# Recognition of a DUF4440 domain by a minibinder

The target is a DUF4440 domain-containing protein from Alphaproteobacteria.

Target sequence: MRGAAASLRSALLCVFVCGAFHSALAHSPGVDDQDQAAAHEVEAFREFVKRAVDAKDIHALRILYADSFTHTHGSGRMDGKDTRIVSVMAGEPLIENAPADDIRFRVHGEHTIIVTGRSPILNTKENKTYQFRWMAVYVKQGQDWKLAASQATRLP

Starting binder: RRRDGSDDGVDAAGLTPRERRRMKRRVRPILERYLERQNPDGYITTDEEGIDKLIDWIVDQLARAMR

In silico complex, binder last:
Amino acid sequence: MRGAAASLRSALLCVFVCGAFHSALAHSPGVDDQDQAAAHEVEAFREFVKRAVDAKDIHALRILYADSFTHTHGSGRMDGKDTRIVSVMAGEPLIENAPADDIRFRVHGEHTIIVTGRSPILNTKENKTYQFRWMAVYVKQGQDWKLAASQATRLP
Amino acid sequence: RRRDGSDDGVDAAGLTPRERRRMKRRVRPILERYLERQNPDGYITTDEEGIDKLIDWIVDQLARAMR
Repeated sequence: MRGAAASLRSALLCVFVCGAFHSALAHSPGVDDQDQAAAHEVEAFREFVKRAVDAKDIHALRILYADSFTHTHGSGRMDGKDTRIVSVMAGEPLIENAPADDIRFRVHGEHTIIVTGRSPILNTKENKTYQFRWMAVYVKQGQDWKLAASQATRLP
Repeated sequence: RRRDGSDDGVDAAGLTPRERRRMKRRVRPILERYLERQNPDGYITTDEEGIDKLIDWIVDQLARAMR
């Protein structure tokens, strides 16, 4: 496979690290405008994912998740794309879209955004709510955003 | 008046209602067993609408693959 060029381009894109999206260290208007535009696009994308889950729209969900998507649980168990979609359709909380505080967007150019937050999630076996810190990675493939990865850790 | 609907009564996946019910009956316990294994941490709440739509989607995929 001639994947070396794609790997190098991905590494070069990672070098385009924008400054903090919400930082008091204001950047030039042009850079801040690009960061704001990408963040607004991902905010809208996140709402579209939530609506697709609420509507139980499996066809939409299979478009919105990247083919390489993984979700990593606190135990280290990893779900792939269709495994995750099945679980969410069956009632697993969409943790990266759950009501959250301390939500932050980290902008890495026009094509990658990392979102972190903290959300309360009910454990149905224990009937007890636990706080989770989560991370979601959104990538733009061509003209379309995709959910590329998510991870959640339960807080003590 | 009354018609035998065997050919005219197929859905978009090519199944009669009877065939669809039969396939759903076979798929449901497989899916439910899978979901039981996915709930070791206790965070999946049962969503019957989502489960029903998953079963229909699985049946659609199986019906298309068998043609």

The site on the target combines helical residues (including Lys56's neighbors Ala55 and Ile58, and Val86, Met89 and Ala90), loops at Gly91–Pro93 and Thr124–Lys125, and strand residues such as Arg77, Phe132 and Arg154. The binder meets it with two helices and their connecting loop.

All structures and binding outcomes here are computed, not measured. Mutations always refer to the binder, and each variant is compared with the template, the best design up to that point.

## 1. D47T/E49A

In the binder's loop, Asp47 forms a salt bridge with target Lys56 and a backbone hydrogen bond with target Ala90. Glu49, in the second helix, rests against the same lysine. The variant is predicted to be strongly affinity-reducing, and no reliable bound structure emerges. Removing both carboxylates beside a positive charge is a plausible cause.

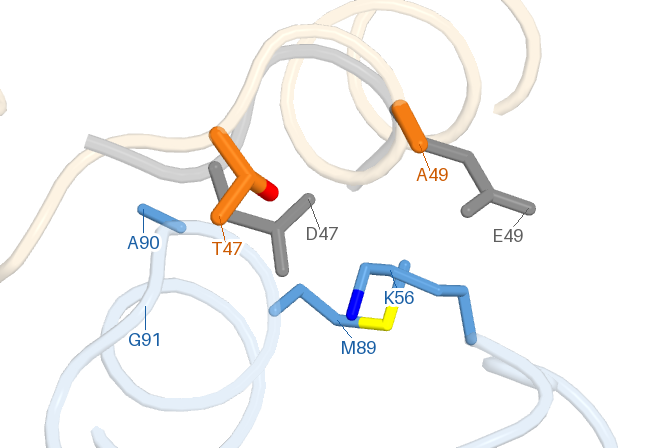
D47T/E49A near target Lys56 and Ala90, with old side chains gray, new ones orange and target residues blue. Each close-up shows one of several predicted models, with close polar atoms joined by dashes; the text counts only contacts that most of the models share.

## 2. L35S/I44V

Leu35, in the first helix, lies against target Ala90, and loop residue Ile44 covers target Gly91 and Glu92. Predicted affinity goes down sharply. Val44 keeps both partners, whereas Ser35 only grazes the alanine, so lost nonpolar contact at 35 is the likelier explanation.

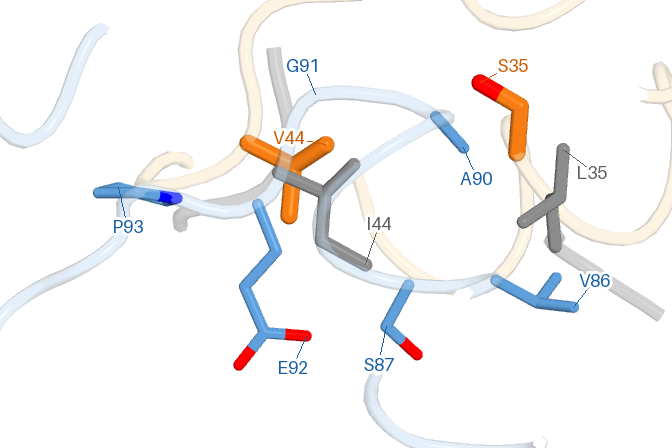
L35S/I44V near target Ala90, Gly91 and Glu92.

## 3. D47E/L54D

Asp47 pairs with target Lys56, while Leu54, in the second helix, sits on target Val86 and Met89. The predicted outcome for target engagement is a large loss, with no dependable placement of the binder. Glutamate preserves the charge at 47, but aspartate at 54 would have to shed water against a hydrophobic patch, probably at considerable cost.

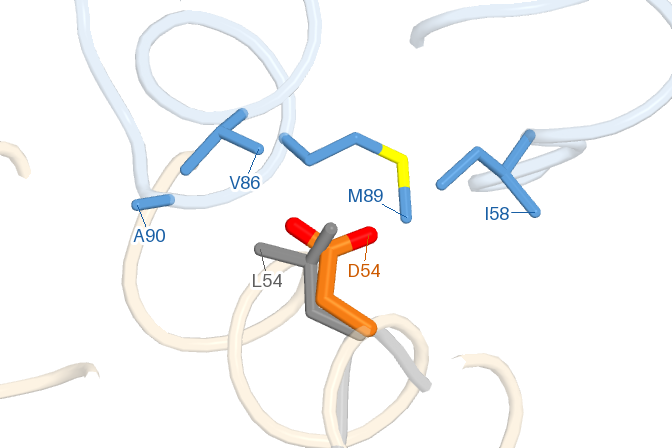
L54D, overlaid on the template's pose, beside target Val86 and Met89.

## 4. Y34F/L54I

Tyr34, in the first helix, contacts target Val86, which Leu54 also touches along with target Met89. Against the template, the predicted advantage goes to the variant, which becomes the new template.

Phe34 adds target Thr83, Ile54 adds target Ala90, and binder Gln38 gains hydrogen bonds to target Arg77, Asp79 and Ser87. A closer fit along the target helix may explain the gain, though neither mutation can be credited alone.

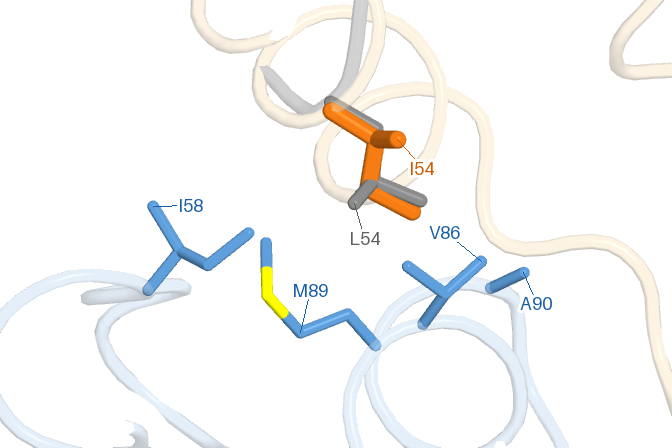
L54I among target Ile58, Val86, Met89 and Ala90.

## 5. F34M/D47E

Phe34 lies on target Thr83 and Val86, and Asp47 links target Lys56 and Ala90. The computed verdict is strongly destabilizing for binding. Glu47 retains both links, but Met34 finds no lasting partner, and binder Tyr43 loses its hydrogen bond to target Arg154. The missing ring may matter, as may a loop displaced by the longer acid.

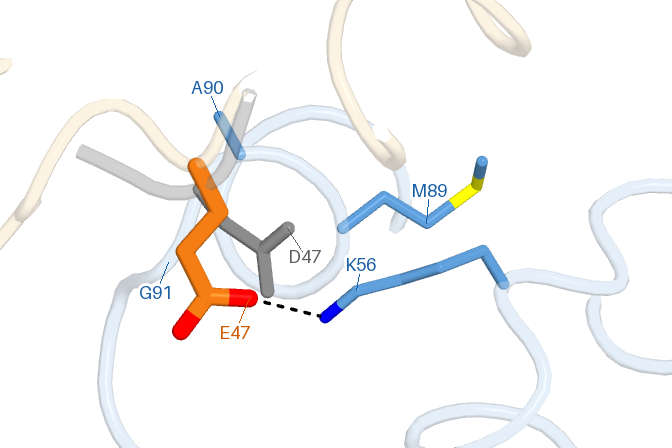
D47E beside target Lys56, Ala90 and Gly91.

## 6. Q38N/E49W/I54K

Gln38, in the first helix, hydrogen-bonds to target Arg77, Asp79 and Ser87. Glu49 touches target Lys56, and Ile54 occupies the hydrophobic patch. With these mutations, predicted affinity decreases steeply, and no credible complex is obtained. A shortened amide, a lost acid and a charge facing nonpolar surface could each contribute.

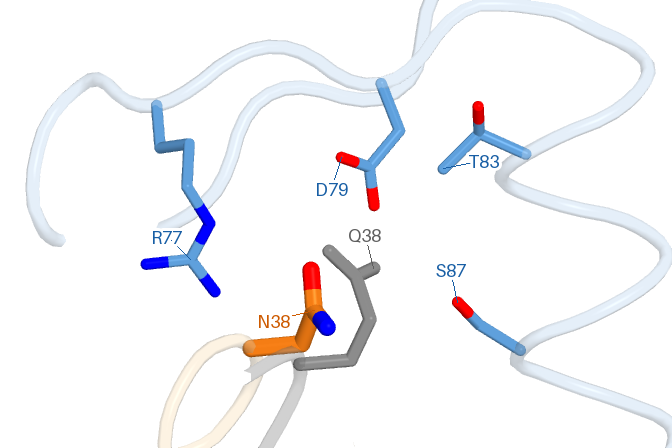
Q38N near target Arg77, Asp79 and Ser87.

## 7. F34Y/I44W

Phe34, which reverts here to tyrosine, touches target Thr83 and Val86, while Ile44 lies over target Gly91 and Glu92. The pair is predicted to be affinity-enhancing and is carried forward.

Trp44 spans the target from Ala90 to Pro93. Tyr34 keeps only the threonine contact, and binder Gln38 loses its bonds to target Asp79 and Ser87. The broad indole, well suited to lying on exposed backbone and proline, probably outweighs these losses.

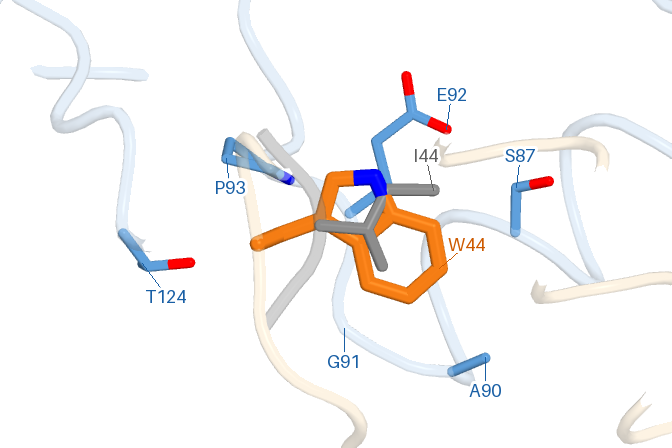
I44W beside target Ala90, Gly91, Glu92 and Pro93.

## 8. T46F/I51V/D52A

Loop residue Thr46 and second-helix Ile51 only skim target Ala90 in the template, and Asp52 has no persistent partner. Predicted affinity goes up, and the variant becomes the template. Val51 now settles against that alanine, while Phe46 remains peripheral and Ala52 makes no stable contact. Alanine may favor the helix, but the contacts explain little of the gain.

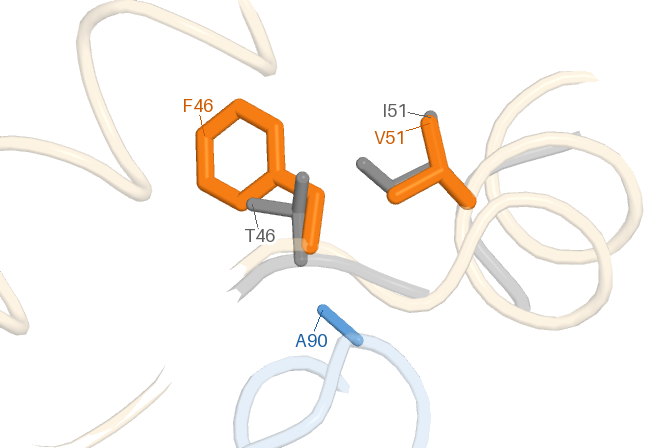
T46F/I51V around target Ala90.

## 9. P40K/W44T/I54D

Loop residue Pro40 brushes target Arg77, Trp44 covers target Ala90–Pro93, and Ile54 rests on the hydrophobic patch. The modelled outcome is a severe loss of engagement, leaving the binding mode unresolved. The variant gives up the indole and again puts a charge at 54, either of which might be enough.

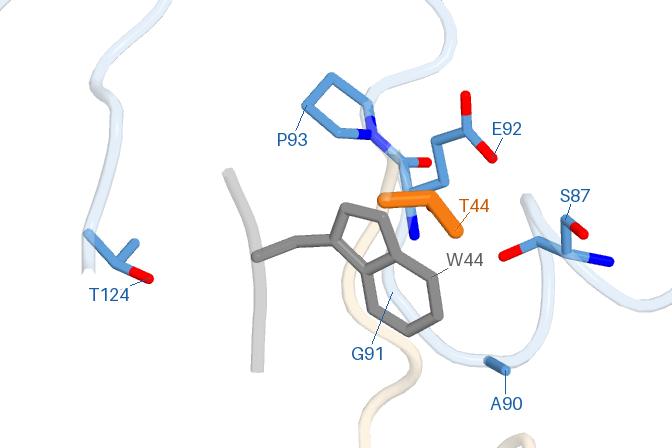
W44T, overlaid on the template's pose, near target Ala90 through Pro93.

## 10. D41F/F46L

In the loop, Asp41 makes a backbone-mediated hydrogen bond with target Asn123, and Phe46 is marginal to target Ala90. Predicted binding is roughly a tie, so the template stays. Phe41 keeps the bond and Leu46 remains marginal. A backbone interaction can survive a very different side chain, which likely explains the tolerance at 41.

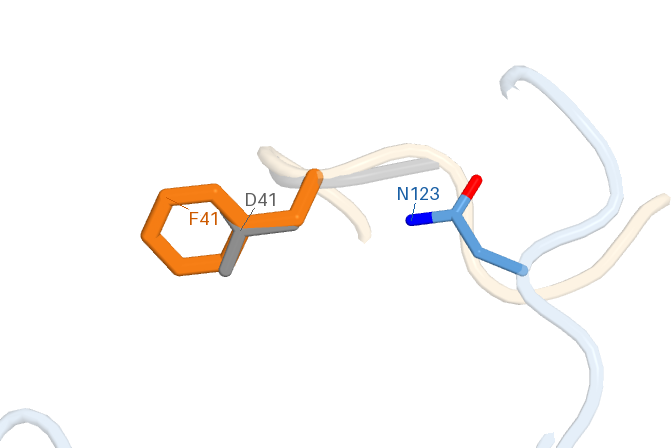
D41F beside target Asn123.

## 11. L35V/E49K

Leu35 meets target Ala90, and Glu49 lies against target Lys56. The mutations are predicted to destabilize binding markedly. Val35 still reaches the alanine, but Lys49 loses steady contact, and binder Asp41 and Gly42 lose backbone bonds to target Asn123–Lys125. Repulsion between the lysines, or altered packing at 35, may shift the binder.

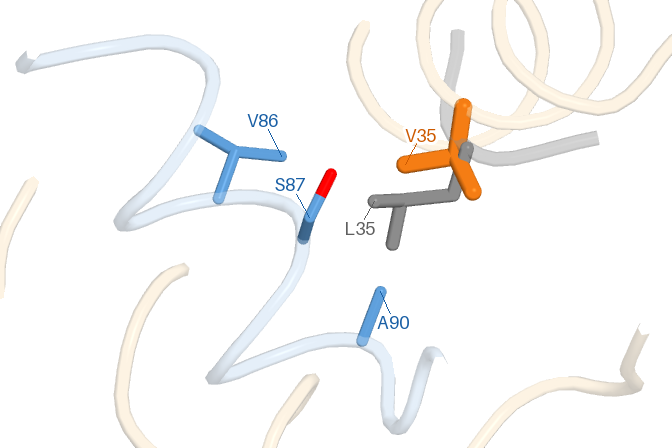
L35V near target Val86, Ser87 and Ala90.

## 12. G42T/G50A

Gly42 pairs its backbone with target Thr124 and Lys125, and Gly50, in the second helix, lies just within reach of target Lys56 and Met89. As a result of the mutations, expected affinity decreases greatly.

Ala50 packs against both neighbors, but Thr42 trades the backbone bonds for contact with target Phe132, and binder Tyr43 leaves target Ile121 and Tyr130. The loop probably needs glycine's small size or conformational freedom.

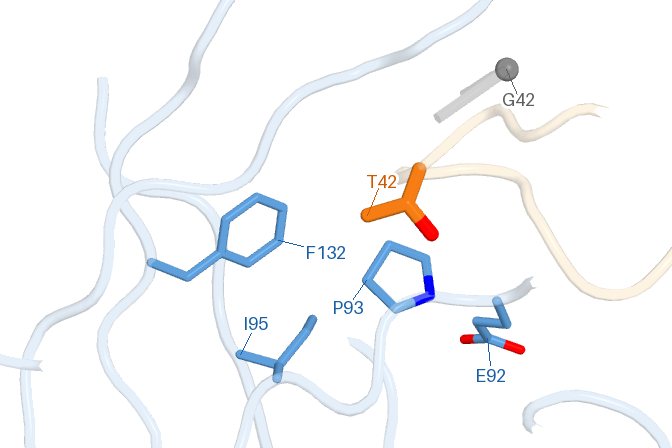
G42T, with the template overlaid on the new pose, near target Pro93 and Phe132.

## 13. P40D/G50I/W57V

Pro40 and Gly50 touch the target only lightly, whereas Trp57, in the second helix, leans on target Ile58 and Arg62. The variant is classed as strongly affinity-reducing in prediction, and its position on the target is uncertain. Valine offers far less surface than tryptophan, and isoleucine may crowd position 50, but the effects cannot be separated.

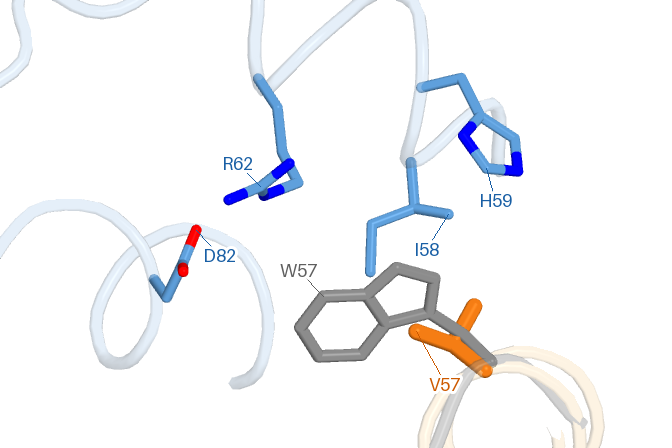
W57V, overlaid on the template's pose, near target Ile58 and Arg62.

## 14. G42E/F46A

Gly42 bonds to the backbone of target Thr124 and Lys125, while Phe46 sits at the fringe of target Ala90. Predicted affinity goes down, though less drastically than with G42T/G50A.

Glu42 gains a salt bridge to target Lys125 but forfeits the backbone pairing, and binder Tyr43 loses target Tyr130 and Arg154. Ala46 stays peripheral. The new ion pair apparently cannot pay for a rearranged loop.

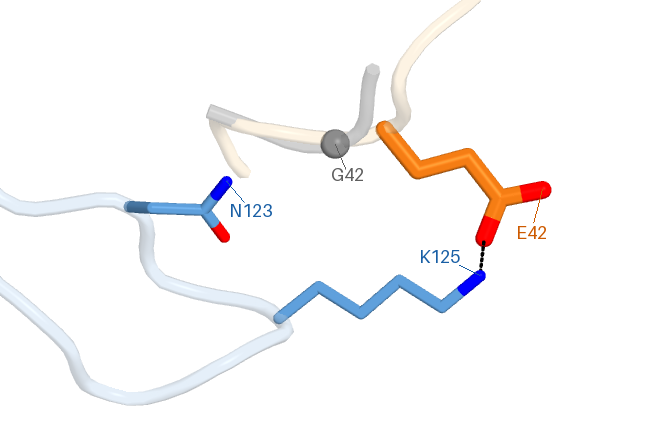
G42E beside target Asn123 and Lys125.

## 15. D47M/I54M

Asp47 supplies the salt bridge to target Lys56, and Ile54 contacts target Val86, Met89 and Ala90. The predicted result is a large loss of engagement. Met54 keeps those partners and adds target Ile58. Met47 retains the backbone bond to target Ala90 but cannot form an ion pair, making the missing charge the leading suspect.

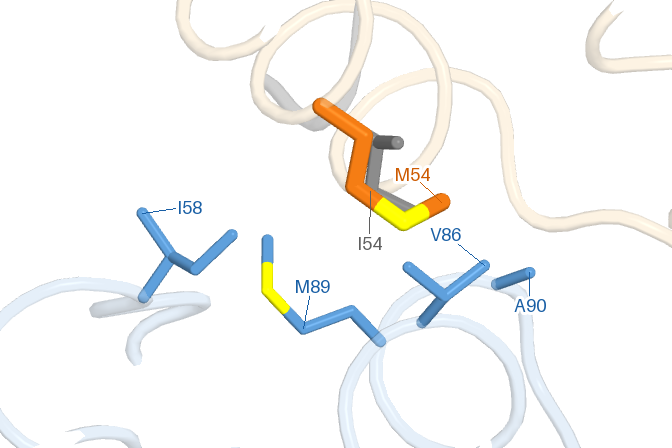
I54M among target Ile58, Val86, Met89 and Ala90.

## 16. W44K/D47F

Trp44 stretches across target Ala90–Pro93, and Asp47 pairs with target Lys56. In predicted binding, the template has a wide advantage. Lys44 touches only target Gly91 and Glu92, without a salt bridge to the latter, and Phe47 merely packs against the target lysine. Reduced coverage and the lost ion pair probably both count.

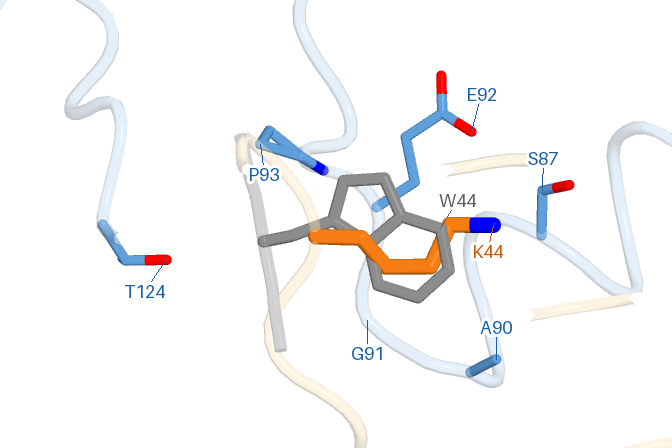
W44K near target Ala90 through Pro93.

## 17. L35A/Y43I

Leu35 rests on target Ala90. Loop residue Tyr43 nestles among target Ile121, Asn123, Tyr130 and Phe132 and hydrogen-bonds to target Thr124 and Arg154. The computed verdict is heavily destabilizing for binding.

Ala35 loses stable contact, Ile43 keeps only a backbone-mediated bond to the threonine, and neighboring loop bonds break. Isoleucine has neither the ring nor the hydroxyl that seem to suit this pocket, although the shortening at 35 may share responsibility.

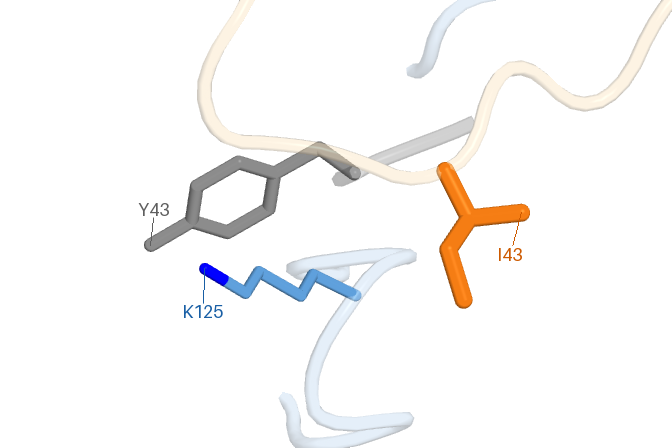
Y43I, with the template overlaid on the new pose, near target Lys125.

## 18. P40A/D41N/F46W

Pro40 and Phe46 are marginal to target Arg77 and Ala90, respectively, and Asp41 has its backbone-mediated bond to target Asn123. With these mutations, predicted affinity approximately holds, and the template is retained. Ala40 gains a backbone-mediated bond to target Lys125, Asn41 keeps the existing one, and Trp46 stays peripheral. Gains and losses nearby appear to cancel.

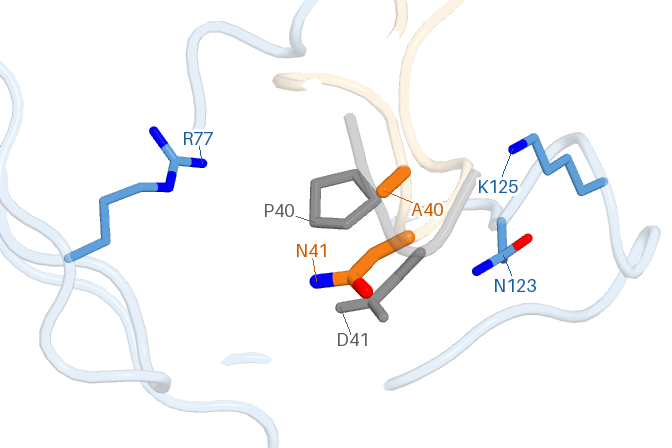
P40A/D41N near target Arg77, Asn123 and Lys125.

## 19. R37A/K53A

Arg37, in the first helix, has no lasting target partner. Lys53, in the second, hydrogen-bonds to the backbone of target Ala55 and touches target Lys56. The pair is predicted to be about affinity-neutral and is not adopted. Ala37 remains unengaged, and Ala53 loses the bond, keeping only glancing contacts. That bond probably adds little over solvation by water.

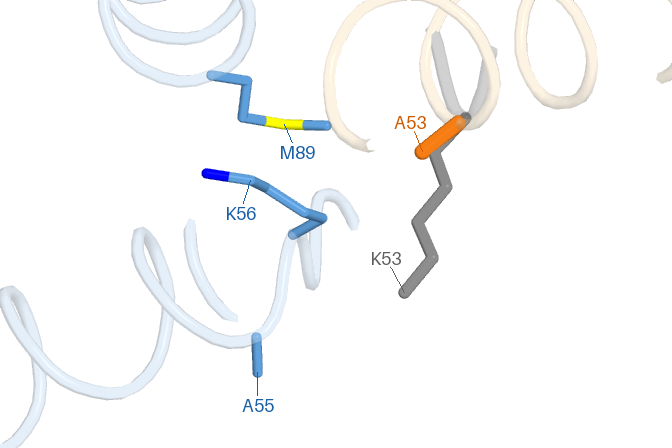
K53A near target Ala55, Lys56 and Met89.

## What the target favors

The best design is variant 8, which differs from the start by I44W/T46F/I51V/D52A/L54I. It is predicted to bind far better, with a confidently modelled interface.

Final binder: RRRDGSDDGVDAAGLTPRERRRMKRRVRPILERYLERQNPDGYWTFDEEGVAKIIDWIVDQLARAMR

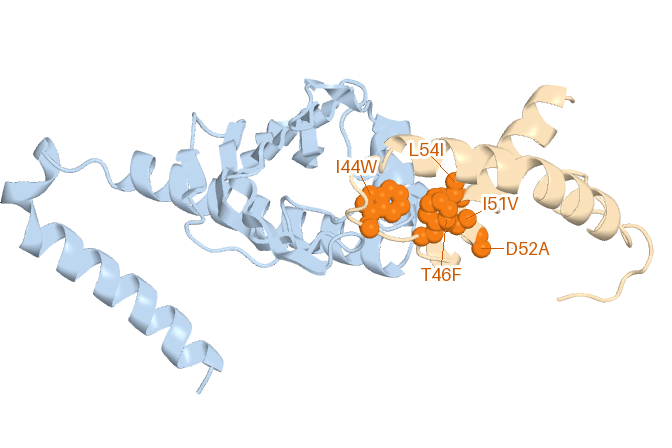
The final complex, with the target pale blue, the binder pale orange and side chains that differ from the start as orange spheres.

Every variant combines mutations, so preferences at single positions are inferences. In the binder's loop, the predictions favor Gly42 for backbone pairing with target Thr124 and Lys125, Tyr43 for the pocket by target Phe132 and Arg154, and a broad aromatic at 44 over target Ala90–Pro93. Beside target Lys56 they favor acids, Asp47 and Glu49. Every variant replacing either fares much worse, even with glutamate at 47.

On the helices, they favor an aromatic at 34, leucine at 35, and branched hydrophobic residues at 51 and 54 against the target's Val86, Met89 and Ala90 patch. Gln38 by target Arg77 and Trp57 on target Ile58 and Arg62 are worth keeping, on thinner evidence. Binder positions 37, 41, 46 and 53 appear more permissive.

The predictions argue against a charge at 54, a side chain at 42, added bulk at 50, smaller residues at 35, and loss of the rings at 43 and 44. Extra contacts elsewhere do not appear to compensate for disrupting the loop's backbone pairing or the salt bridge to target Lys56.